User: The target is a DUF866-domain-containing protein from Teratosphaeriaceae, possibly just one domain of it: MLAIAITAELNGVTDLQPEDTEQTPFYYTFKVQCTSCREVHPNWVSVSRFETNEQSGSRGDANFVWRCKNCKREHSANITDIPKAYPQQSPAKAKNILTLDCRGLEFVEFKADGAWKARGVESGTKFADIDLTEGEWFDYDEKAGEEVSIKDVKWEIRRA

The starting binder is a nanobody: QVQLVESGGGVVQPGRSLRLSCAASGFTFSYRVMGWYRQAPGKQRELVASISSSGSSTNYADSVKGRFTISRDNSKNTMYLQMNSLKPEDTAVYYCARDKYQSGITLETVKYWGQGTQVTVSS

Predicted structure:
């Protein structure tokens, strides 16, 4: 089991999470490495909780199916649970937000593409389409009358 | 790296039109409010127009309302300013801008500027 963990400083917002529904799926973007030959695929790949892809050899379906160009073996990954929300907390601590069952591959880098959401801690203001690709986000909570932010975003892929 | 590159400026006679383009890269363009600012010689930089991330909401300086139209094409990561009925007082360097804040834009919080494109309106 591998996990994506986030550490971030949340100011005025909480419950940071991917916008990930069947109608509008979140695509988790990774660099992938074959565990057999250690070849790292040069292009980013995307994994969705809602895709089903057929594996060869009667191995059933998986969210992600990938063939290493170097060793020619077919590998797979499944997202094993719904994504978890990251809360405002002091001090900021790492939290696993997504877990994956990887067979013959490892994800070695995560890119926070896609839309994220959060809510105002006191106000309940909903923030959608949050862009975390620069490792930070700033906005204004009109209901609370204050600036809000997500800063020092760090991603880690770790064993769960 | 965030990059904003303006084009389309030039010298034109009063009453004519120009269309400015801003090519954006290095960020998720479709998530960001964007703006056009201008700076005339000896004056402070001022907002000309701004546009919401989807393009559904726009704002204009009073001096350009009815003459300028801001738009965007999120598939091309490009923002536009159609400038019609140009006047000598529209002479300025025009800048593409993206704010520190995702949902808004004000001069004081702009984080990224393009290099600017010169528009000169004279007979």
């Amino acid at each position: 089991m591998l996990a994506i963990a986030i550490t971030a400083e949340l100011n005025g917002v909480t419950d940071l999470q991917p916008e990930d529904t069947e109608q509008t799926p979140f695509y988790y973007t990774f660099k992938v490495q074959c565990t057999s030959c250690r070849e790292v695929h040069p292009n980013w790949v995307s994994v969705s909780r809602f895709e089903t892809n057929e594996q060869s050899g009667s191995r059933g379906d998986a969210n992600f199916v990938w063939r290493c160009k170097n060793c020619k073996r077919e590998h797979s990954a499944n997202i094993t649970d719904i994504p978890k929300a990251y809360p405002q907390q002091s001090p900021a601590k790492a939290k696993n937000i997504l877990t994956l069952d990887c067979r013959g591959l490892e994800f070695v880098e995560f890119k926070a593409d896609g839309a994220w959401k959060a809510r105002g801690v006191e106000s309940g203001t909903k923030f959608a389409d949050i862009d975390l690709t620069e490792g930070e986000w700033f906005d204004y909570d009109e209901k609370a009358g204050e600036e809000v932010s997500i800063k020092d975003v760090k991603w880690e892929i770790r064993r769960a | 790296q965030v990059q904003l590159v303006e084009s389309g400026g030039g010298v034109v006679q009063p009453g004519r039109s120009l269309r400015l383009s801003c090519a954006a890269s290095g960020f998720t363009f479709s998530y960001r409010v964007m703006g056009w600012y201008r700076q005339a010689p000896g004056k402070q930089r001022e907002l000309v127009a701004s546009i919401s991330s989807s393009g559904s909401s726009t704002n204009y300086a009073d001096s350009v309302k009815g003459r300028f139209t801001i738009s965007r094409d999120n598939s091309k990561n490009t923002m536009y300013l159609q400038m019609n009925s140009l006047k000598p007082e529209d002479t300025a360097v025009y800048y593409c801008a993206r704010d520190k804040y995702q949902s808004g834009i004000t001069l004081e919080t702009v984080k990224y500027w393009g290099q600017g494109t010169q528009v000169t309106v004279s007979s």

How does it sit on the target?

Reply: The structures and binding effects here are computed, not measured, and reflect how a structure prediction model rates each interface. Numbering is sequential along each chain.

The binder's CDR3 lies along a target strand. Its Gln102 pairs backbone to backbone with target Phe138, while Lys100, Tyr101 and Ser103 add neighbouring contacts. Binder Arg98 and Lys111 form salt bridges with target Glu134 and Glu136, respectively. In CDR1, Tyr31 rests against target Gly114, Ala115 and Asp131, and binder Arg32 pairs with that aspartate.

User: What do Val33→Met and Ile105→Leu do in the binder?

Reply: Predicted binding is much weaker. Neither Val33 in CDR1 nor Ile105 in CDR3 touches the target steadily, yet the mutant cannot be placed reliably. The contacts don't explain this.

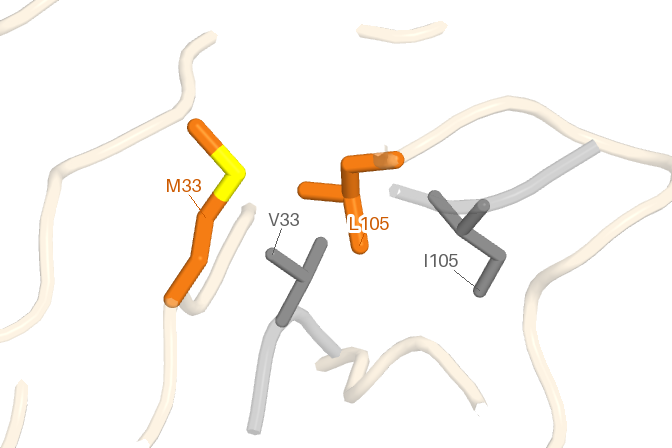
Val33→Met and Ile105→Leu, with old side chains gray and new ones orange; target residues, blue in close-ups, are too distant to appear here. These views use one predicted model apiece and draw its polar contacts as dashes; the text counts only contacts that most of the models share.

User: What about Tyr31→Asn with Arg32→Asn?

Reply: They are predicted to diminish binding greatly. The small, neutral side chains remove CDR1's ring against target Gly114 and Ala115 and its charge pairing with Asp131. No convincing pose remains, and either loss could be responsible.

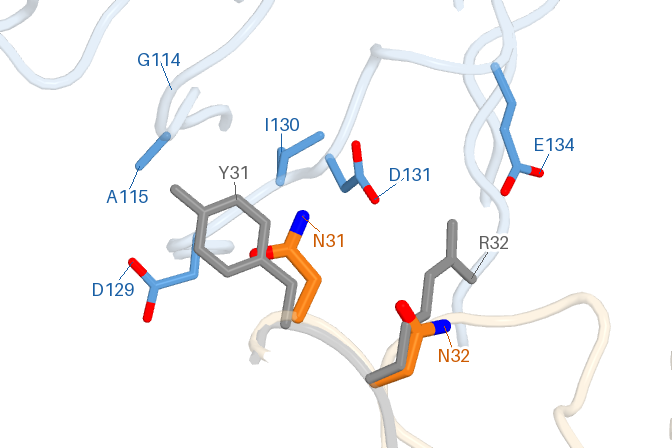
Tyr31→Asn and Arg32→Asn laid onto the earlier pose, near target Gly114, Ala115 and Asp131.

User: And Asp99→Gly with Gly104→Arg, in CDR3?

Reply: Predicted binding is stronger, making this the best design so far. Gly104 has no steady contact, whereas arginine lies against target Tyr140 and forms a salt bridge with Glu142. Binder Ser103 gains a backbone hydrogen bond to target Asp139, though binder Arg32 loses its bridge. Position 99 has no lasting contact either way, but shedding a negative charge may suit this acidic surface. Both replacements carry forward.

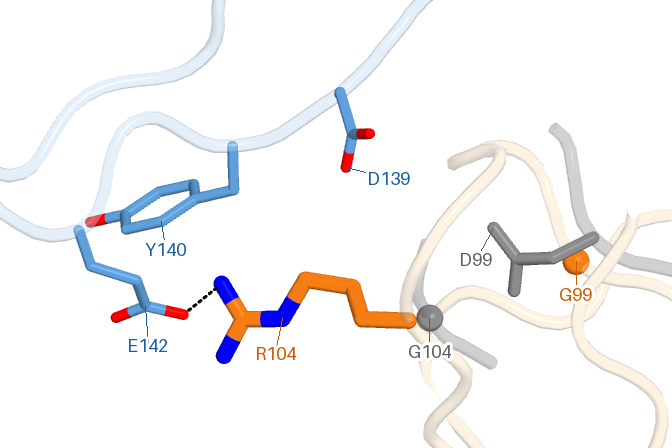
Gly104→Arg and Asp99→Gly, with target Asp139, Tyr140 and Glu142.

User: How do Phe27→Asp and Ser103→His fare on that design?

Reply: Predicted binding is far weaker. Phe27 in CDR1 only grazes target Glu134, while Ser103 hydrogen-bonds to target Asp139. The mutant has no dependable placement. Aspartate may repel the glutamate, or histidine may fit poorly in serine's place.

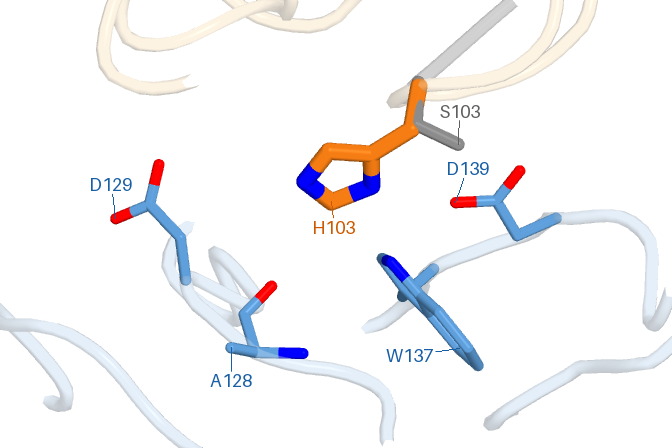
Ser103→His, with target Ala128, Asp129, Trp137 and Asp139.

User: What happens with Gln102→Val and Ser103→Tyr?

Reply: This pair is predicted to diminish binding sharply. Valine keeps the backbone pairing with target Phe138 but loses glutamine's hydrogen bonds to Trp137 and the backbones of Asp129 and Asp131. Tyrosine trades serine's bonds to target Asp139 for packing against Asp139 and Tyr140 and a hydrogen bond to Glu147. The binder shifts, and its new contacts apparently cannot compensate.

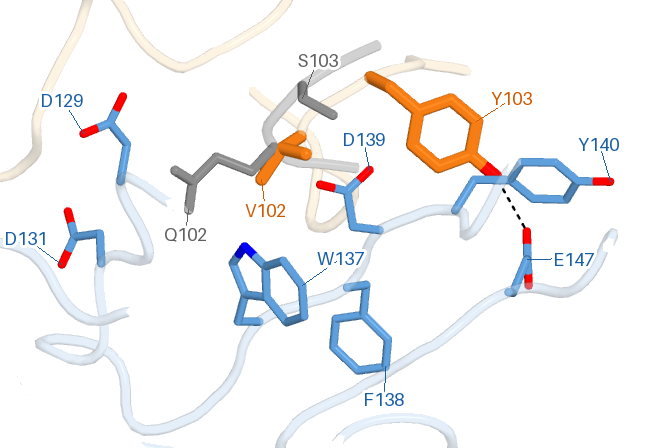
Gln102→Val and Ser103→Tyr, with target Trp137, Phe138, Asp139 and Glu147.

User: And Tyr101→Met with Gln102→Phe?

Reply: Predicted binding is much weaker. Binder Tyr101 lies against target Phe138, Asp139 and Glu147, hydrogen-bonding to the last. Neither new side chain can donate a hydrogen bond as the old ones do, which may be why the pose becomes uncertain.

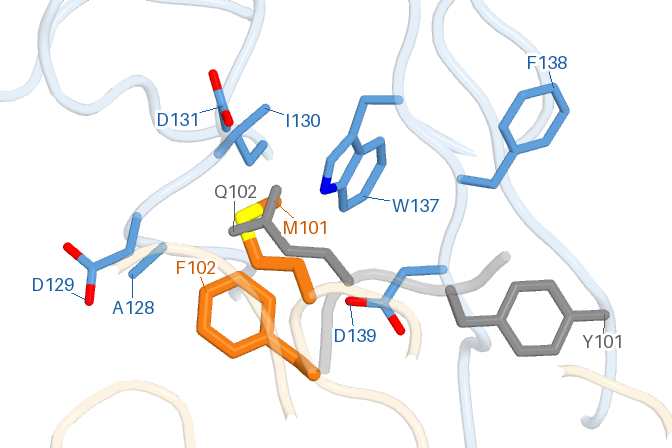
Tyr101→Met and Gln102→Phe laid onto the earlier pose, near target Trp137, Phe138 and Asp139.

User: What of Lys100→Val with Ser103→Lys?

Reply: Predicted binding is weaker. Valine still touches target Phe138 but cannot make the salt bridge to Glu147 that Lys100 has in the best design so far. Lys103 bonds to the backbone of target Ala128 instead of to Asp139. Binder Arg32 regains its bridge to target Asp131, seemingly too little to offset the losses.

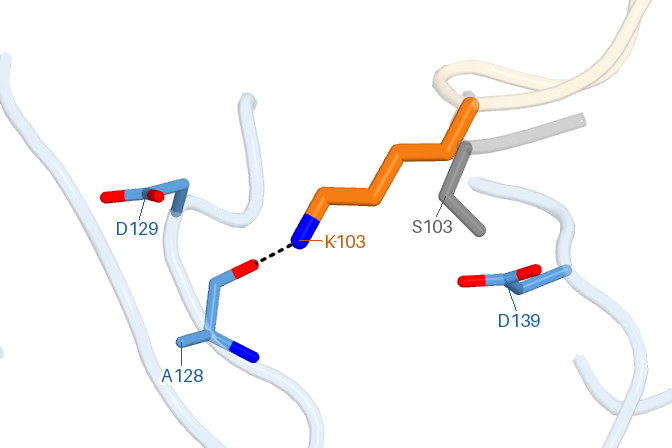
Ser103→Lys, with target Ala128, Asp129 and Asp139.

User: And Lys100→Trp with Ser103→Tyr?

Reply: Together they are predicted to diminish binding greatly. Two bulky rings replace the partners of target Glu147 and Asp139, and no clear binding arrangement emerges. Crowding and lost polar contacts are both plausible causes.

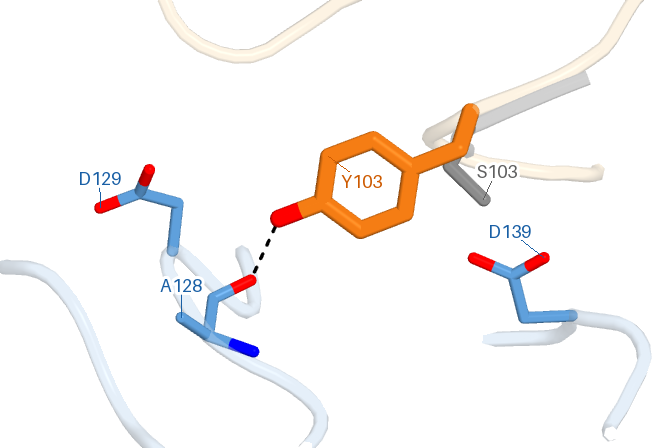
Ser103→Tyr, with target Ala128, Asp129 and Asp139.

User: What do Arg98→Tyr and Tyr101→Leu do?

Reply: Predicted binding is far weaker. The mutant lacks both the charge that pairs with target Glu134 and the ring that meets Phe138 and bonds to Glu147. Its position is unresolved, and the two effects cannot be separated.

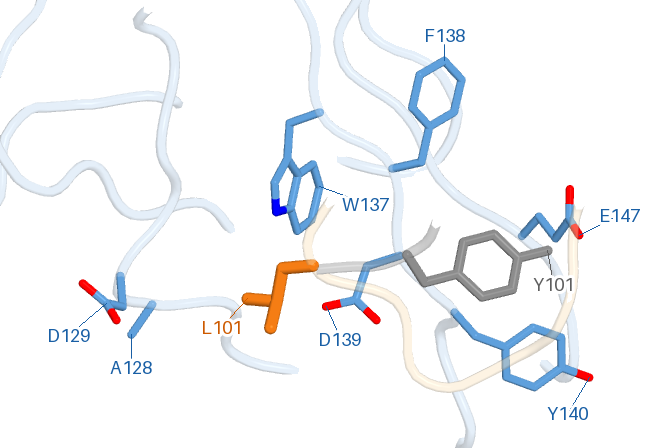
Tyr101→Leu, with target Phe138, Asp139 and Glu147.

User: How about Lys100→Asp with Arg104→Phe?

Reply: These are predicted to diminish binding severely. The positive partners of target Glu147 and Glu142 are gone, and the model finds no trustworthy pose. The acidic surface may also repel the new aspartate.

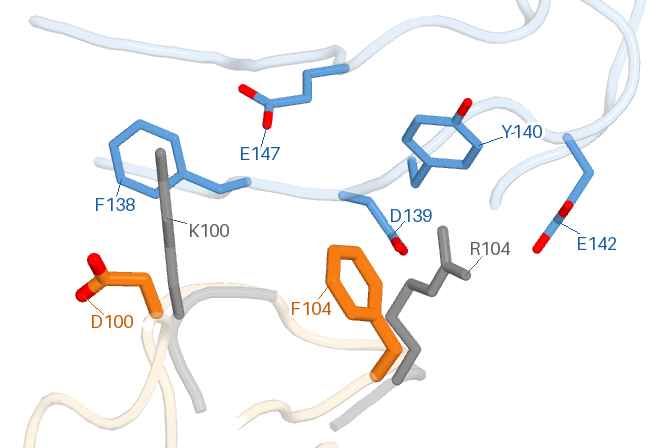
Lys100→Asp and Arg104→Phe, with target Phe138, Tyr140, Glu142 and Glu147.

User: And Arg98→Asp alone?

Reply: Predicted binding is much weaker. Arginine's salt bridge with target Glu134 disappears, and aspartate finds no stable contact. This single replacement suggests that the charge at the base of CDR3 matters, through attraction lost, repulsion introduced or both.

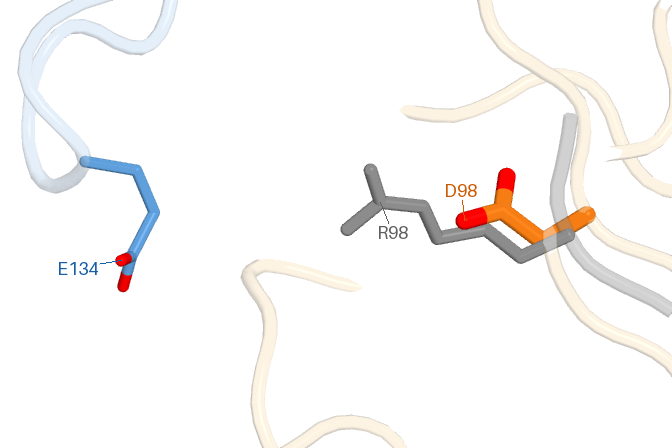
Arg98→Asp, with target Glu134.

User: What does Phe27→Tyr do?

Reply: It is predicted to boost binding and becomes part of the best design so far. Either ring only brushes target Glu134. Elsewhere, binder Gln102 switches a hydrogen bond from the backbone of target Asp131 to that of Ala128. These contacts don't clearly explain the gain.

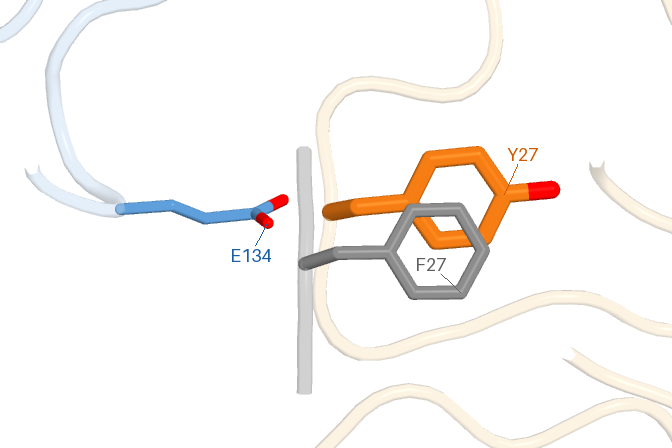
Phe27→Tyr, with target Glu134.

User: And Thr28→Lys with Tyr31→Phe, in CDR1?

Reply: Predicted binding is stronger, and both are kept. Threonine hydrogen-bonds to target Asp131, whereas lysine rests against it and forms a salt bridge with Asp113. Phenylalanine retains tyrosine's current packing against target Ala115, Asp129, Ile130 and Asp131, and adds Gly114. The new charge pair, the ring's fit or both may help.

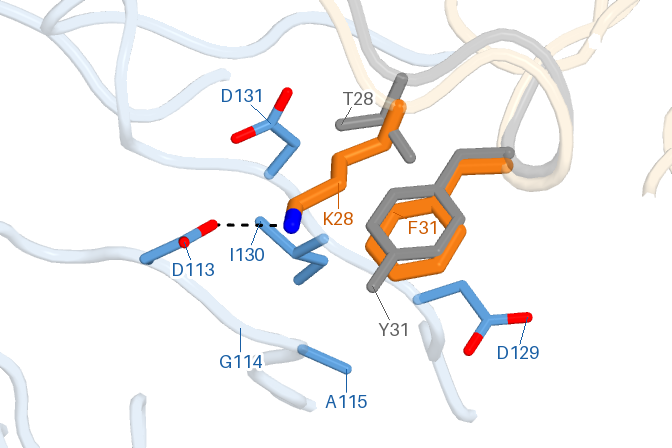
Thr28→Lys and Tyr31→Phe, with target Asp113, Gly114, Ala115 and Asp131.

User: What about Phe31→Pro?

Reply: It is predicted to diminish binding greatly. Proline only skims target Asp131, leaving the rest of the ring's patch behind. The pose shifts: binder Ser30 meets target Glu134, but binder Lys28 and Arg98 lose their salt bridges. The ring probably helps seat the binder, and proline may also distort the loop.

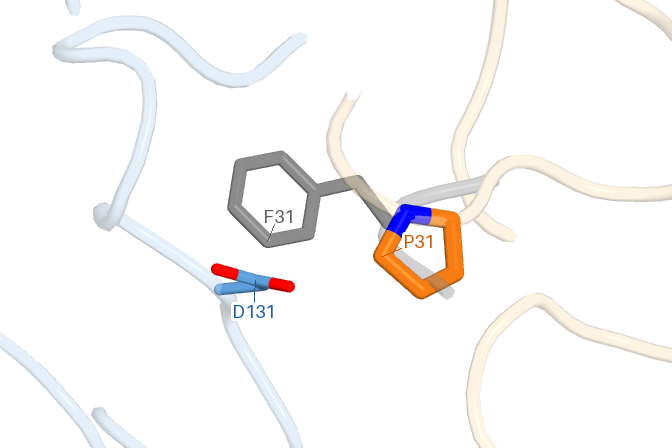
Phe31→Pro near target Asp131, with the old binder laid onto the new pose.

User: And Phe31→Tyr with Arg104→Gly?

Reply: Predicted binding is far weaker. Glycine has no side chain to reach target Tyr140 and Glu142, tyrosine returns a hydroxyl to the CDR1 ring, and the mutant cannot be placed with confidence. Losing arginine seems the likelier cause, but both residues occur in the starting design, so the surrounding sequence probably matters too.

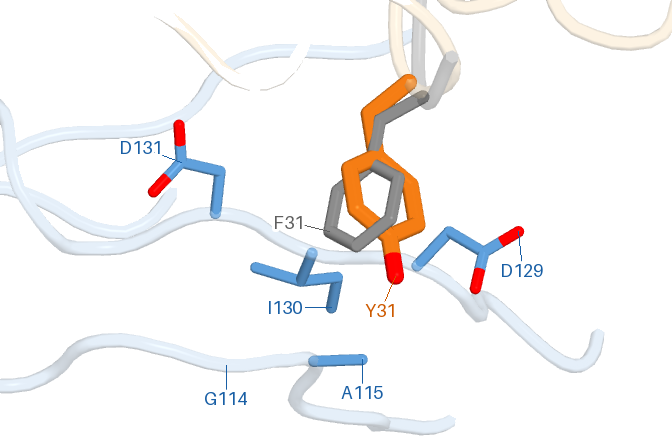
Phe31→Tyr laid onto the earlier pose, near target Gly114, Ala115, Ile130 and Asp131.

User: Which design is best overall?

Reply: It carries Phe27→Tyr, Thr28→Lys, Tyr31→Phe, Asp99→Gly and Gly104→Arg. Its interface is confidently modelled, and predicted binding is much stronger than at the start. Its sequence is: QVQLVESGGGVVQPGRSLRLSCAASGYKFSFRVMGWYRQAPGKQRELVASISSSGSSTNYADSVKGRFTISRDNSKNTMYLQMNSLKPEDTAVYYCARGKYQSRITLETVKYWGQGTQVTVSS

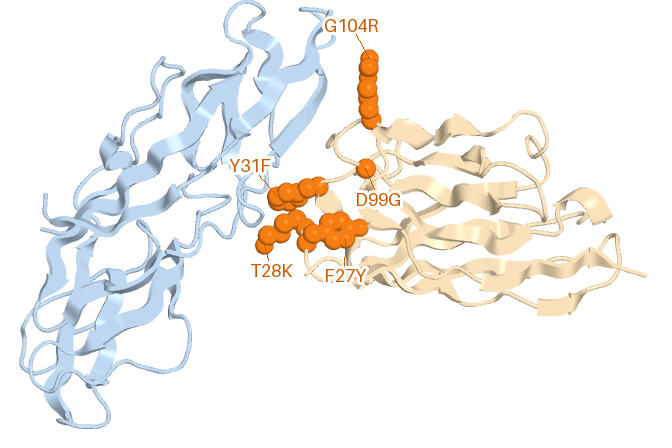
The final complex, with the target pale blue, the binder pale orange and side chains that differ from the start as orange spheres.

User: What does this target want from a binder?

Reply: The predictions favor positive side chains facing its acidic surface. Binder Lys28, Arg98, Lys100, Arg104 and Lys111 pair with target Asp113, Glu134, Glu147, Glu142 and Glu136, respectively.

In CDR3, they favor Tyr101 for packing and hydrogen bonding, Gln102 for its bonds to target Trp137 and nearby backbone, and small, polar Ser103 facing target Asp139. In CDR1, they favor an aromatic ring at 31 and, for unclear reasons, tyrosine at 27.

They disfavor acidic replacements near the interface, bulky residues at 103, nonpolar ones at 101 or 102, and proline at 31. Most of these lessons come from paired replacements, so individual contributions remain uncertain.